# Designing a nanobody against a Francisella tularensis S4 domain-containing protein

The target was an S4 domain-containing protein from Francisella tularensis, and the sequence used may be just one domain of it. The site lay along an N-terminal strand and nearby loop, helix and strand residues, mixing hydrophobic side chains with acidic ones. Nothing was measured at the bench, and every structure and effect described here came from a prediction model.

Target sequence: SNRFHQNIIMHPKEAGKRIDVAINEHFEHFSRAQIQKWLKEGSITVNGRATKTKHIVLGDEEVEINIDLLPTNVLIDEDINLKINFEDDDIIVIDKPVNM

Starting nanobody (VHH): QVQLQESGGGLVQAGGSLRLSCTASGRIDSIYRMGWFRQAPGKEREFVATVSWFTGITDYADSVKGRFTISRDNAKNTVYLQMNSLKPEDTAVYYCAAINYGTLGRSREPDYWGQGTQVTVSS

In silico complex, binder last:
Amino acid sequence: SNRFHQNIIMHPKEAGKRIDVAINEHFEHFSRAQIQKWLKEGSITVNGRATKTKHIVLGDEEVEINIDLLPTNVLIDEDINLKINFEDDDIIVIDKPVNM
Amino acid sequence: QVQLQESGGGLVQAGGSLRLSCTASGRIDSIYRMGWFRQAPGKEREFVATVSWFTGITDYADSVKGRFTISRDNAKNTVYLQMNSLKPEDTAVYYCAAINYGTLGRSREPDYWGQGTQVTVSS
Repeated sequence: SNRFHQNIIMHPKEAGKRIDVAINEHFEHFSRAQIQKWLKEGSITVNGRATKTKHIVLGDEEVEINIDLLPTNVLIDEDINLKINFEDDDIIVIDKPVNM
Repeated sequence: QVQLQESGGGLVQAGGSLRLSCTASGRIDSIYRMGWFRQAPGKEREFVATVSWFTGITDYADSVKGRFTISRDNAKNTVYLQMNSLKPEDTAVYYCAAINYGTLGRSREPDYWGQGTQVTVSS
């Protein structure tokens, strides 16, 4: 299955971080750009609602991530890292960003 | 790691009262919620009550609302379950449980369990 469904309960010690940064620290193999996209489209919710990528963590937020990991949705790092992933015996090539 | 130790179980007549305690030790700063589950013979373990460690927000199973009260003493790292108006149907092993902050799976299953304490309500 390519379904990724996880929950995070944000600790008060994470207060002050942007939500996209905090989520990325919990799931470091996703890029921040991908996390930002999922937040914008509501595939990641905070306390049951869509939230801006710049939301500042306070603590006790429940973050729900419920996404399909299709080959076209795997790891795009817009901070210029080229990554190659293998998933379900498929070769997944992550294109290097051409322009930011 | 968190260790949970229950106490206060026993034998009580229907209509009576009993107070359970659960003390947490170890990395207790990671605890988000603590609560109680119970398992009667031949049945699946079921939720009873929970309390959020920092906010104090509580929740109860419908079968115990109005009869059971969960509370916490943060200074003693302890939660309590006050059980009033006990019924034979409340007979079970009662387990303390804790949920940590951080990544959970698809459902909110407790991260830590106590060993359980027997509550027996005679008719």

Numbering runs sequentially along each chain and follows no antibody scheme. At the start, the binder's CDR3 ran beside the target strand, with Gly102 and Leu104 forming backbone hydrogen bonds to target Ile9 and Asn7. Binder Tyr101 lay against target residues 9 to 12 and Asp60, and CDR1 reached target His11 and Lys13. Each candidate was made from the running best and compared with it.

## CDR3 and its flanking loops

The first candidate, Y32D + F54R + R108Y, was expected to be a much weaker binder. Binder Tyr32 had rested against target Ile9 and Asp60, Arg108 had formed a salt bridge with target Glu62, and Phe54 had no steady partner. The variant could not be placed reliably. Adding a carboxylate near this acidic patch while removing a positive charge may have been too costly in this setting.

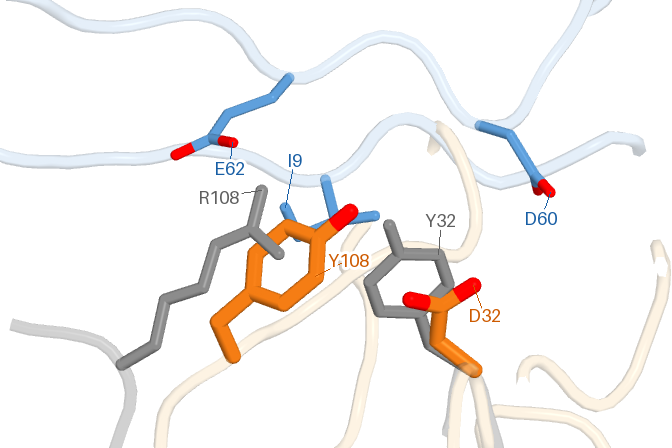
R108Y and Y32D laid onto the earlier pose near target Ile9, Asp60 and Glu62, with old side chains gray, new ones orange and target residues blue. These views use one predicted model apiece and draw its polar contacts as dashes; some don't hold up in repeat predictions, and the text doesn't count them.

With T55V + Y101S + T103I, predicted affinity decreased sharply, and no dependable pose emerged. Binder Thr55 had only grazed target Asp60, and Thr103 had leaned on target Phe27. Tyr101 had offered both a broad ring surface and a hydrogen bond to Asp60. Serine is too short to supply either from that position, making it the likeliest cause.

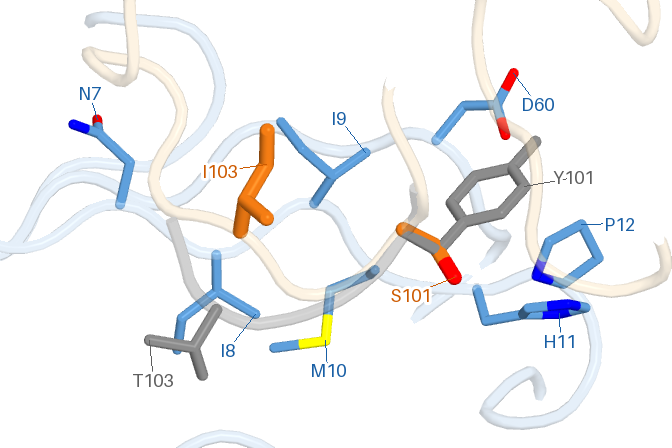
Y101S and T103I laid onto the earlier pose, beside target Asn7 through Pro12 and Asp60.

G105N + R106H + R108N left predicted affinity about the same and was not kept. The pose shifted, and binder His106 hydrogen-bonded to target Gln6, whereas Arg106 had touched target His5 and Asn7. Neither new asparagine found a steady partner, so the Gly105 bond to Asn7 and the Arg108 salt bridge disappeared, as did Thr103's contact with target Phe27. This end of CDR3 appeared fairly adaptable.

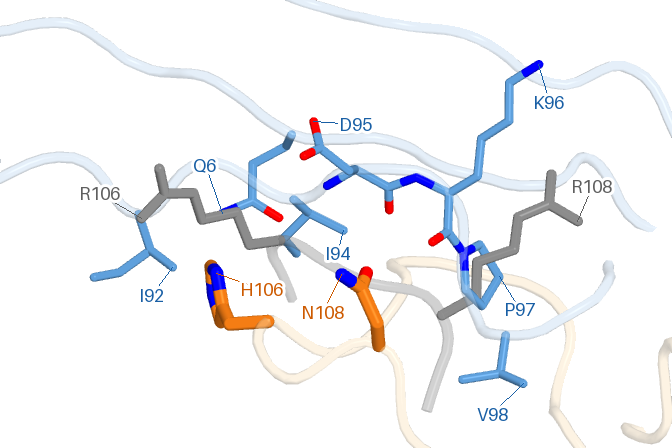
R108N and R106H near target Gln6 and Ile94 through Val98, with the old binder laid onto the new pose.

S30G + T103E + R106V was predicted to destabilize the complex, and its placement was uncertain. Binder Ser30 had only brushed target His11. Glutamate put a charge where Thr103 had met the ring of target Phe27, and valine shortened the side chain that had reached target His5. Either could have contributed.

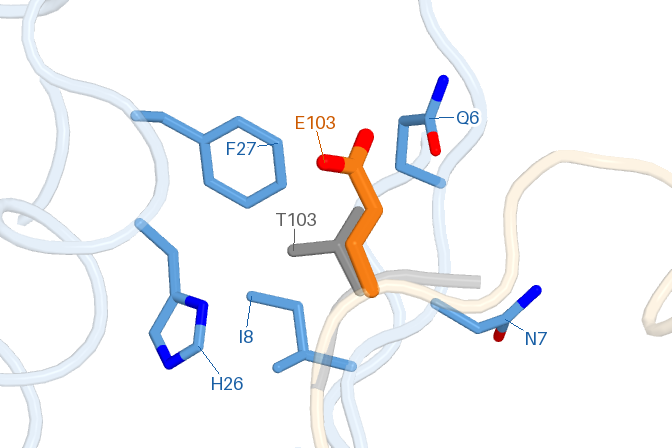
T103E near target Gln6, Asn7, Ile8, His26 and Phe27.

Predicted affinity decreased steeply for Y101F + R106Y, which had no reliable pose. Phenylalanine retained the ring of binder Tyr101 but lacked the hydroxyl for bonding to target Asp60. That suggested the hydroxyl mattered, although a bulky tyrosine replacing Arg106 beside target His5 could also have been responsible.

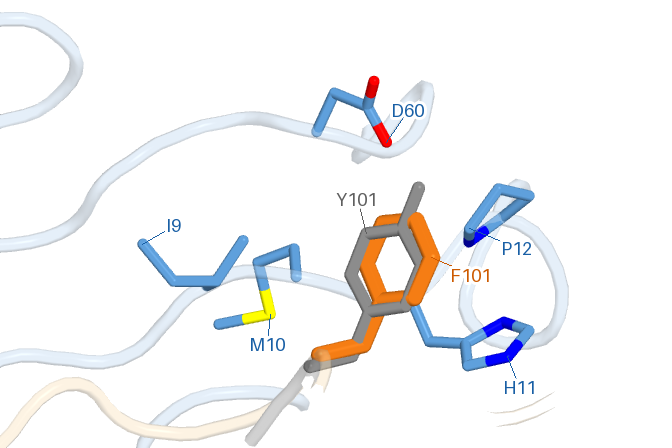
Y101F laid onto the earlier pose, beside target Ile9 through Pro12 and Asp60.

D29R + Y101I + G105R was also expected to be a far weaker binder. Binder Asp29 had formed a salt bridge with target Lys13, a pairing that arginine would make repulsive. Isoleucine removed the ring and hydroxyl at 101, and arginine added bulk where the Gly105 backbone had bonded to target Asn7. Without a trustworthy pose, these effects could not be separated.

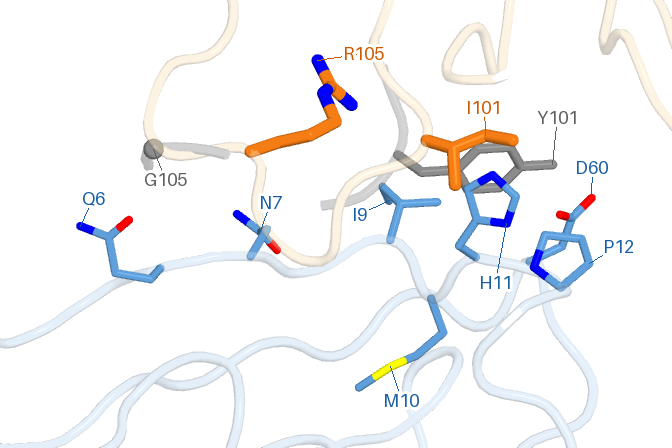
Y101I and G105R laid onto the earlier pose, near target Asn7, Ile9 through Pro12 and Asp60.

D29E + Y101W + G105L was predicted to destabilize the complex strongly, again with no settled placement. Glutamate preserved the charge facing target Lys13, while leucine enlarged binder position 105 beside target Asn7. Tryptophan is aromatic, but it is wider than tyrosine and holds its hydrogen-bond donor elsewhere, so it may have fitted poorly between target Pro12 and Asp60.

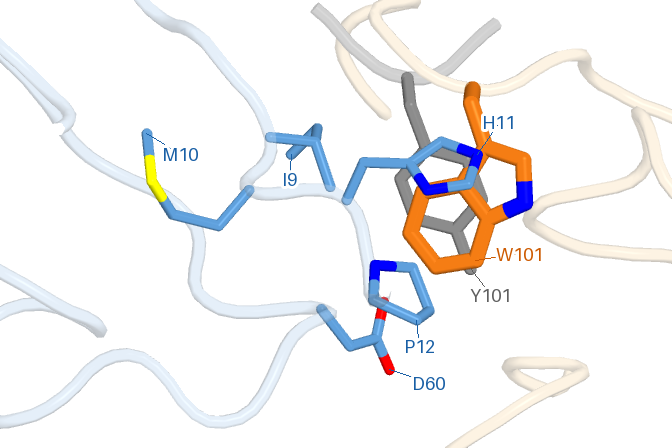
Y101W beside target Ile9 through Pro12 and Asp60.

## The strand pairing and CDR1

T103N + L104I increased predicted affinity and became the running best. In a shifted pose, binder Ile104 kept the backbone bond to target Asn7 and lay against both Asn7 and Ile9, where leucine had rested on Ile9 alone. Asn103 only skimmed target residues 6 to 8 and Phe27. Beta-branched isoleucine favors an extended backbone and may have suited the pairing, though it was not tested alone.

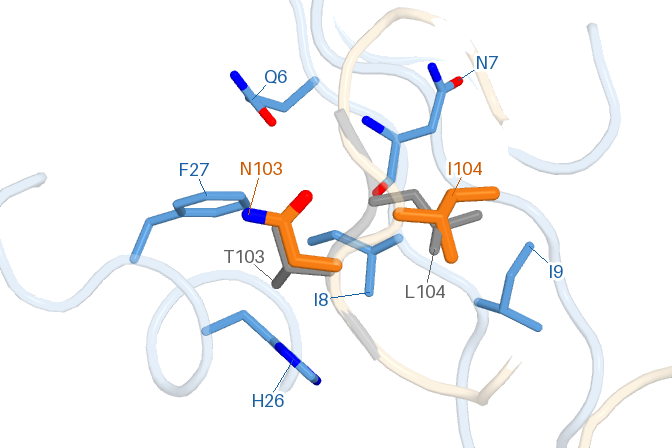
T103N and L104I beside target Gln6 through Ile9, His26 and Phe27.

The single replacement D29Q brought a large decrease in predicted affinity and left the pose uncertain. By then, binder Asp29 contacted the target only through a backbone hydrogen bond to His11, which glutamine could in principle retain. The contacts therefore did not explain the loss. Aspartate may have helped to shape CDR1.

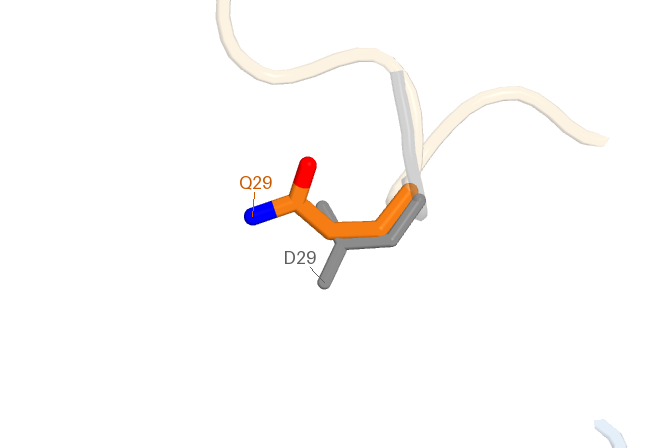
D29Q laid onto the earlier pose, with no target residue close enough to be drawn.

## CDR2, CDR3 and the acidic patch

S52R + W53L + F54R was expected to be a stronger binder and was carried forward. Previously, these binder positions had offered only a glancing contact from Phe54 to target Pro12. Now Arg52 formed a salt bridge with target Glu62, and Arg54 lay against Pro12 while pairing with target Asp60. Leu53, like the tryptophan before it, had no steady partner.

Target Glu62 also gained a hydrogen bond from binder Tyr32 and a salt bridge from Arg33, while losing its packing with Arg108. Charge complementarity was the most plausible source of the gain.

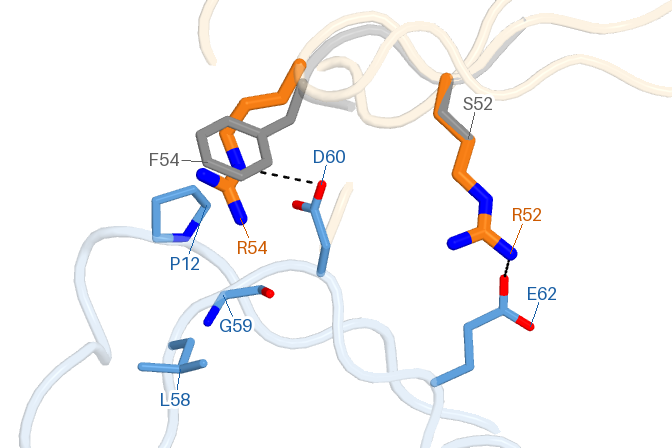
F54R and S52R near target Pro12, Asp60 and Glu62, with the old binder laid onto the new pose.

For R54Y + G102A, predicted affinity decreased greatly and no credible pose was found. Tyrosine could not reproduce the salt bridge from binder Arg54 to target Asp60. Alanine added a methyl group where the Gly102 backbone paired with target Ile9, possibly crowding the strand.

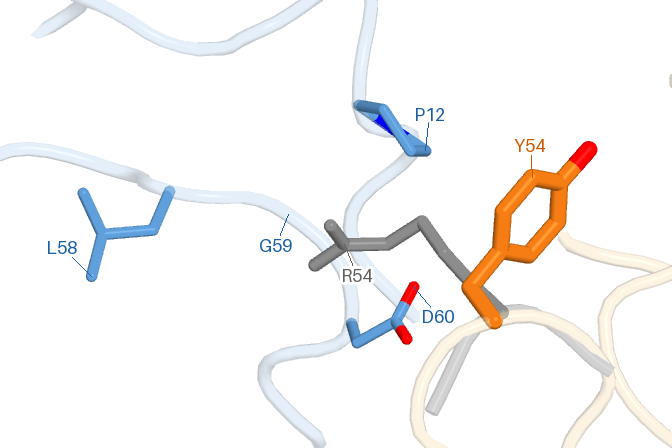
R54Y laid onto the earlier pose, near target Pro12, Leu58, Gly59 and Asp60.

Y101W + G102D + I104Y was predicted to destabilize the complex severely. It enlarged three binder residues at the heart of the interface, including both that paired with the backbone of target Ile9 and Asn7. The variant could not be positioned with confidence, perhaps because the added bulk kept the strands apart.

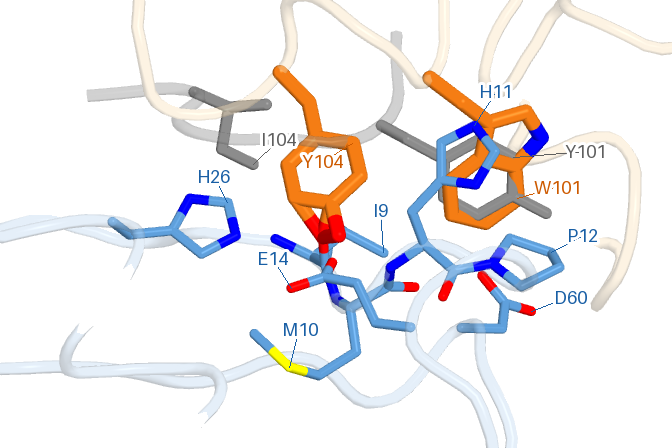
Y101W and I104Y near target Ile9 through Pro12, Glu14, His26 and Asp60.

Predicted affinity increased with Y32D + N103T + R108Y, the next running best. Restored binder Thr103 hydrogen-bonded to target His26 and rested on Phe27, replacing asparagine's faint contacts. Tyr108 lay across target Asn7 and Ile9, giving up arginine's hydrogen bond to Asn7 and salt bridge with Glu64. Binder Arg52 settled against target Asp60 and Glu62 and bonded to the Asp60 backbone.

Binder Asp32 still touched target Ile9, but lost tyrosine's contacts with both acids and placed a like charge near Asp60, so it may simply have been tolerated. All three replacements from the first candidate were now present. Their effect evidently depended on context, perhaps including Arg52 offsetting the extra negative charge.

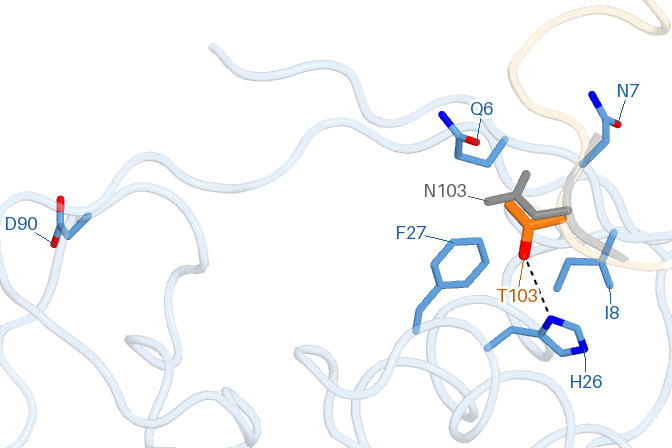
N103T near target Gln6, Asn7, Ile8, His26, Phe27 and Asp90.

## The interface margins and the CDR3 core

S107N was predicted to stabilize the complex and was adopted. Binder Ser107 had brushed target Asn7, while asparagine had no steady contact. Binder Tyr108 gained a hydrogen bond to target Glu62, but Gly105 and Arg106 lost some backbone bonds to target Gln6 and Asn7. These mixed changes did not clearly explain the gain, which may have come from a rearranged loop.

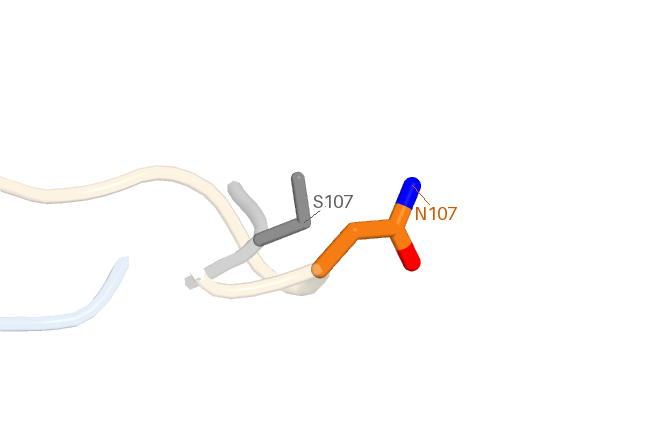
S107N with the old binder laid onto the new pose, and no target residue close enough to be drawn.

R27N + T55Y + T103L was expected to be a much weaker binder. Binder position 27 had no steady contact before or after. Tyr55 added a hydrogen bond to target Asp60, and Arg52 gained a salt bridge there, but Arg52 lost its packing against both acids and Arg54 against Asp60. Leu103 still met target Phe27 and gained a backbone bond to Lys96, yet lost threonine's bond to His26. The new bonds apparently did not compensate for the disrupted fit.

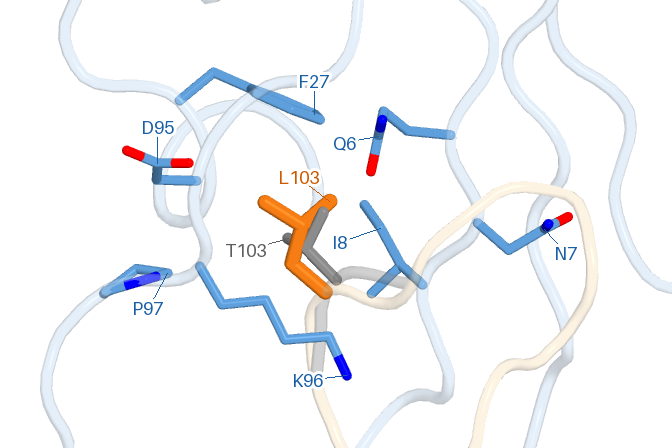
T103L near target Gln6, Asn7, Ile8, Phe27 and Asp95 through Pro97.

R27L made no appreciable difference to predicted affinity and was set aside. Neither arginine nor leucine at this binder position steadily touched the target, consistent with a peripheral role.

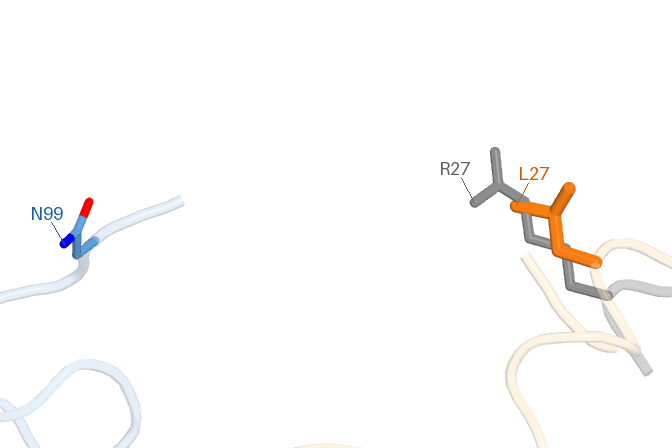
R27L near target Asn99.

A large decrease in predicted affinity followed Y101W + T103N + R106N, along with an unresolved pose. The replacements altered binder Tyr101's fit against target Pro12 and Asp60, Thr103's contacts with His26 and Phe27, and Arg106's reach to His5. Asparagine at 103 had been accommodated earlier, whereas every candidate with Trp101 had fared badly, making tryptophan the main suspect.

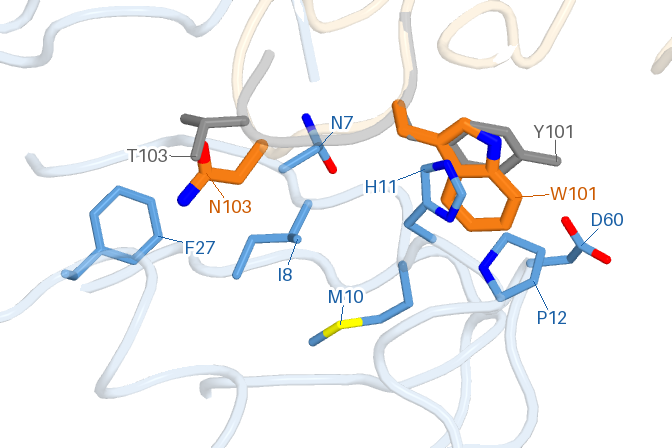
Y101W and T103N laid onto the earlier pose, near target Met10, His11, Pro12, Phe27 and Asp60.

G102M alone was predicted to destabilize the complex greatly, leaving no reliable placement. Binder Gly102 had paired its backbone with target Ile9. Together with the alanine and aspartate variants, this suggested that the pairing needed either glycine's small size or its backbone freedom.

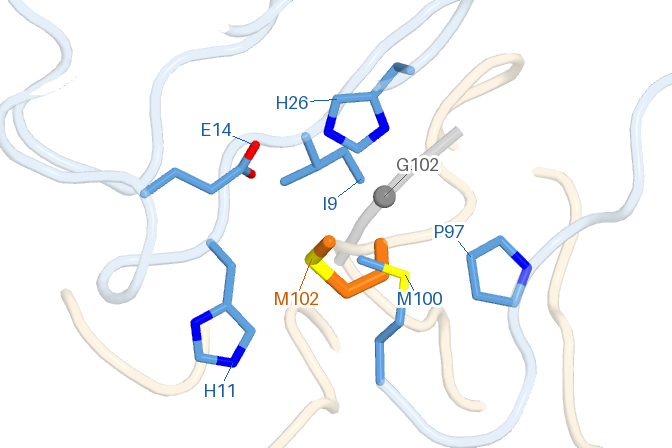
G102M laid onto the earlier pose, near target Ile9, His11, Glu14, His26, Pro97 and Met100.

## The complete interface

The best design overall carried Y32D + S52R + W53L + F54R + L104I + S107N + R108Y, with position 103 back at threonine. It was expected to be a far stronger binder than the start, and its interface was confidently modelled.

Final nanobody: QVQLQESGGGLVQAGGSLRLSCTASGRIDSIDRMGWFRQAPGKEREFVATVRLRTGITDYADSVKGRFTISRDNAKNTVYLQMNSLKPEDTAVYYCAAINYGTIGRNYEPDYWGQGTQVTVSS

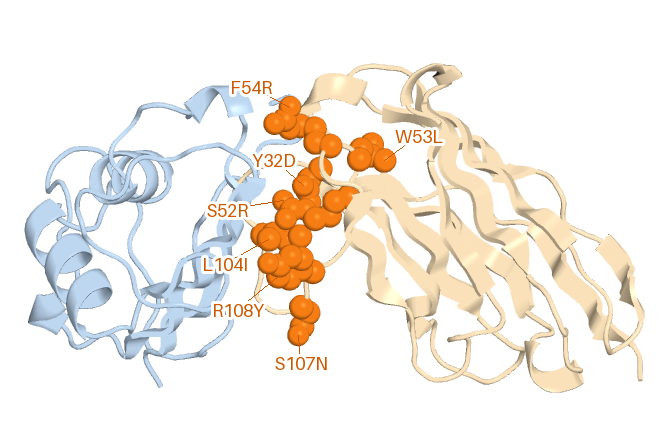
The final complex, with the target pale blue, the binder pale orange and side chains that differ from the start as orange spheres.

The predictions favored a CDR3 paired with the target strand at Asn7 and Ile9, using glycine at binder position 102 and a branched hydrophobic residue, such as isoleucine, at 104. They favored tyrosine at 101, covering target Ile9 through Pro12 and bonding to Asp60. Every candidate that replaced it fared much worse, though always alongside other changes. Threonine at 103 offered a hydroxyl for target His26 and a compact surface for Phe27.

Around target Asp60 and Glu62, the predictions favored positive charge, supplied by binder Arg33, Arg52 and Arg54, with Tyr108 bridging target Asn7 and Glu62. They also favored keeping binder Asp29, for reasons its contacts left unclear. They argued against any side chain at 102 and against replacing Tyr101, even with another aromatic residue. More tentatively, they disfavored removing the charge at 54 or adding bulk at 55 and 103.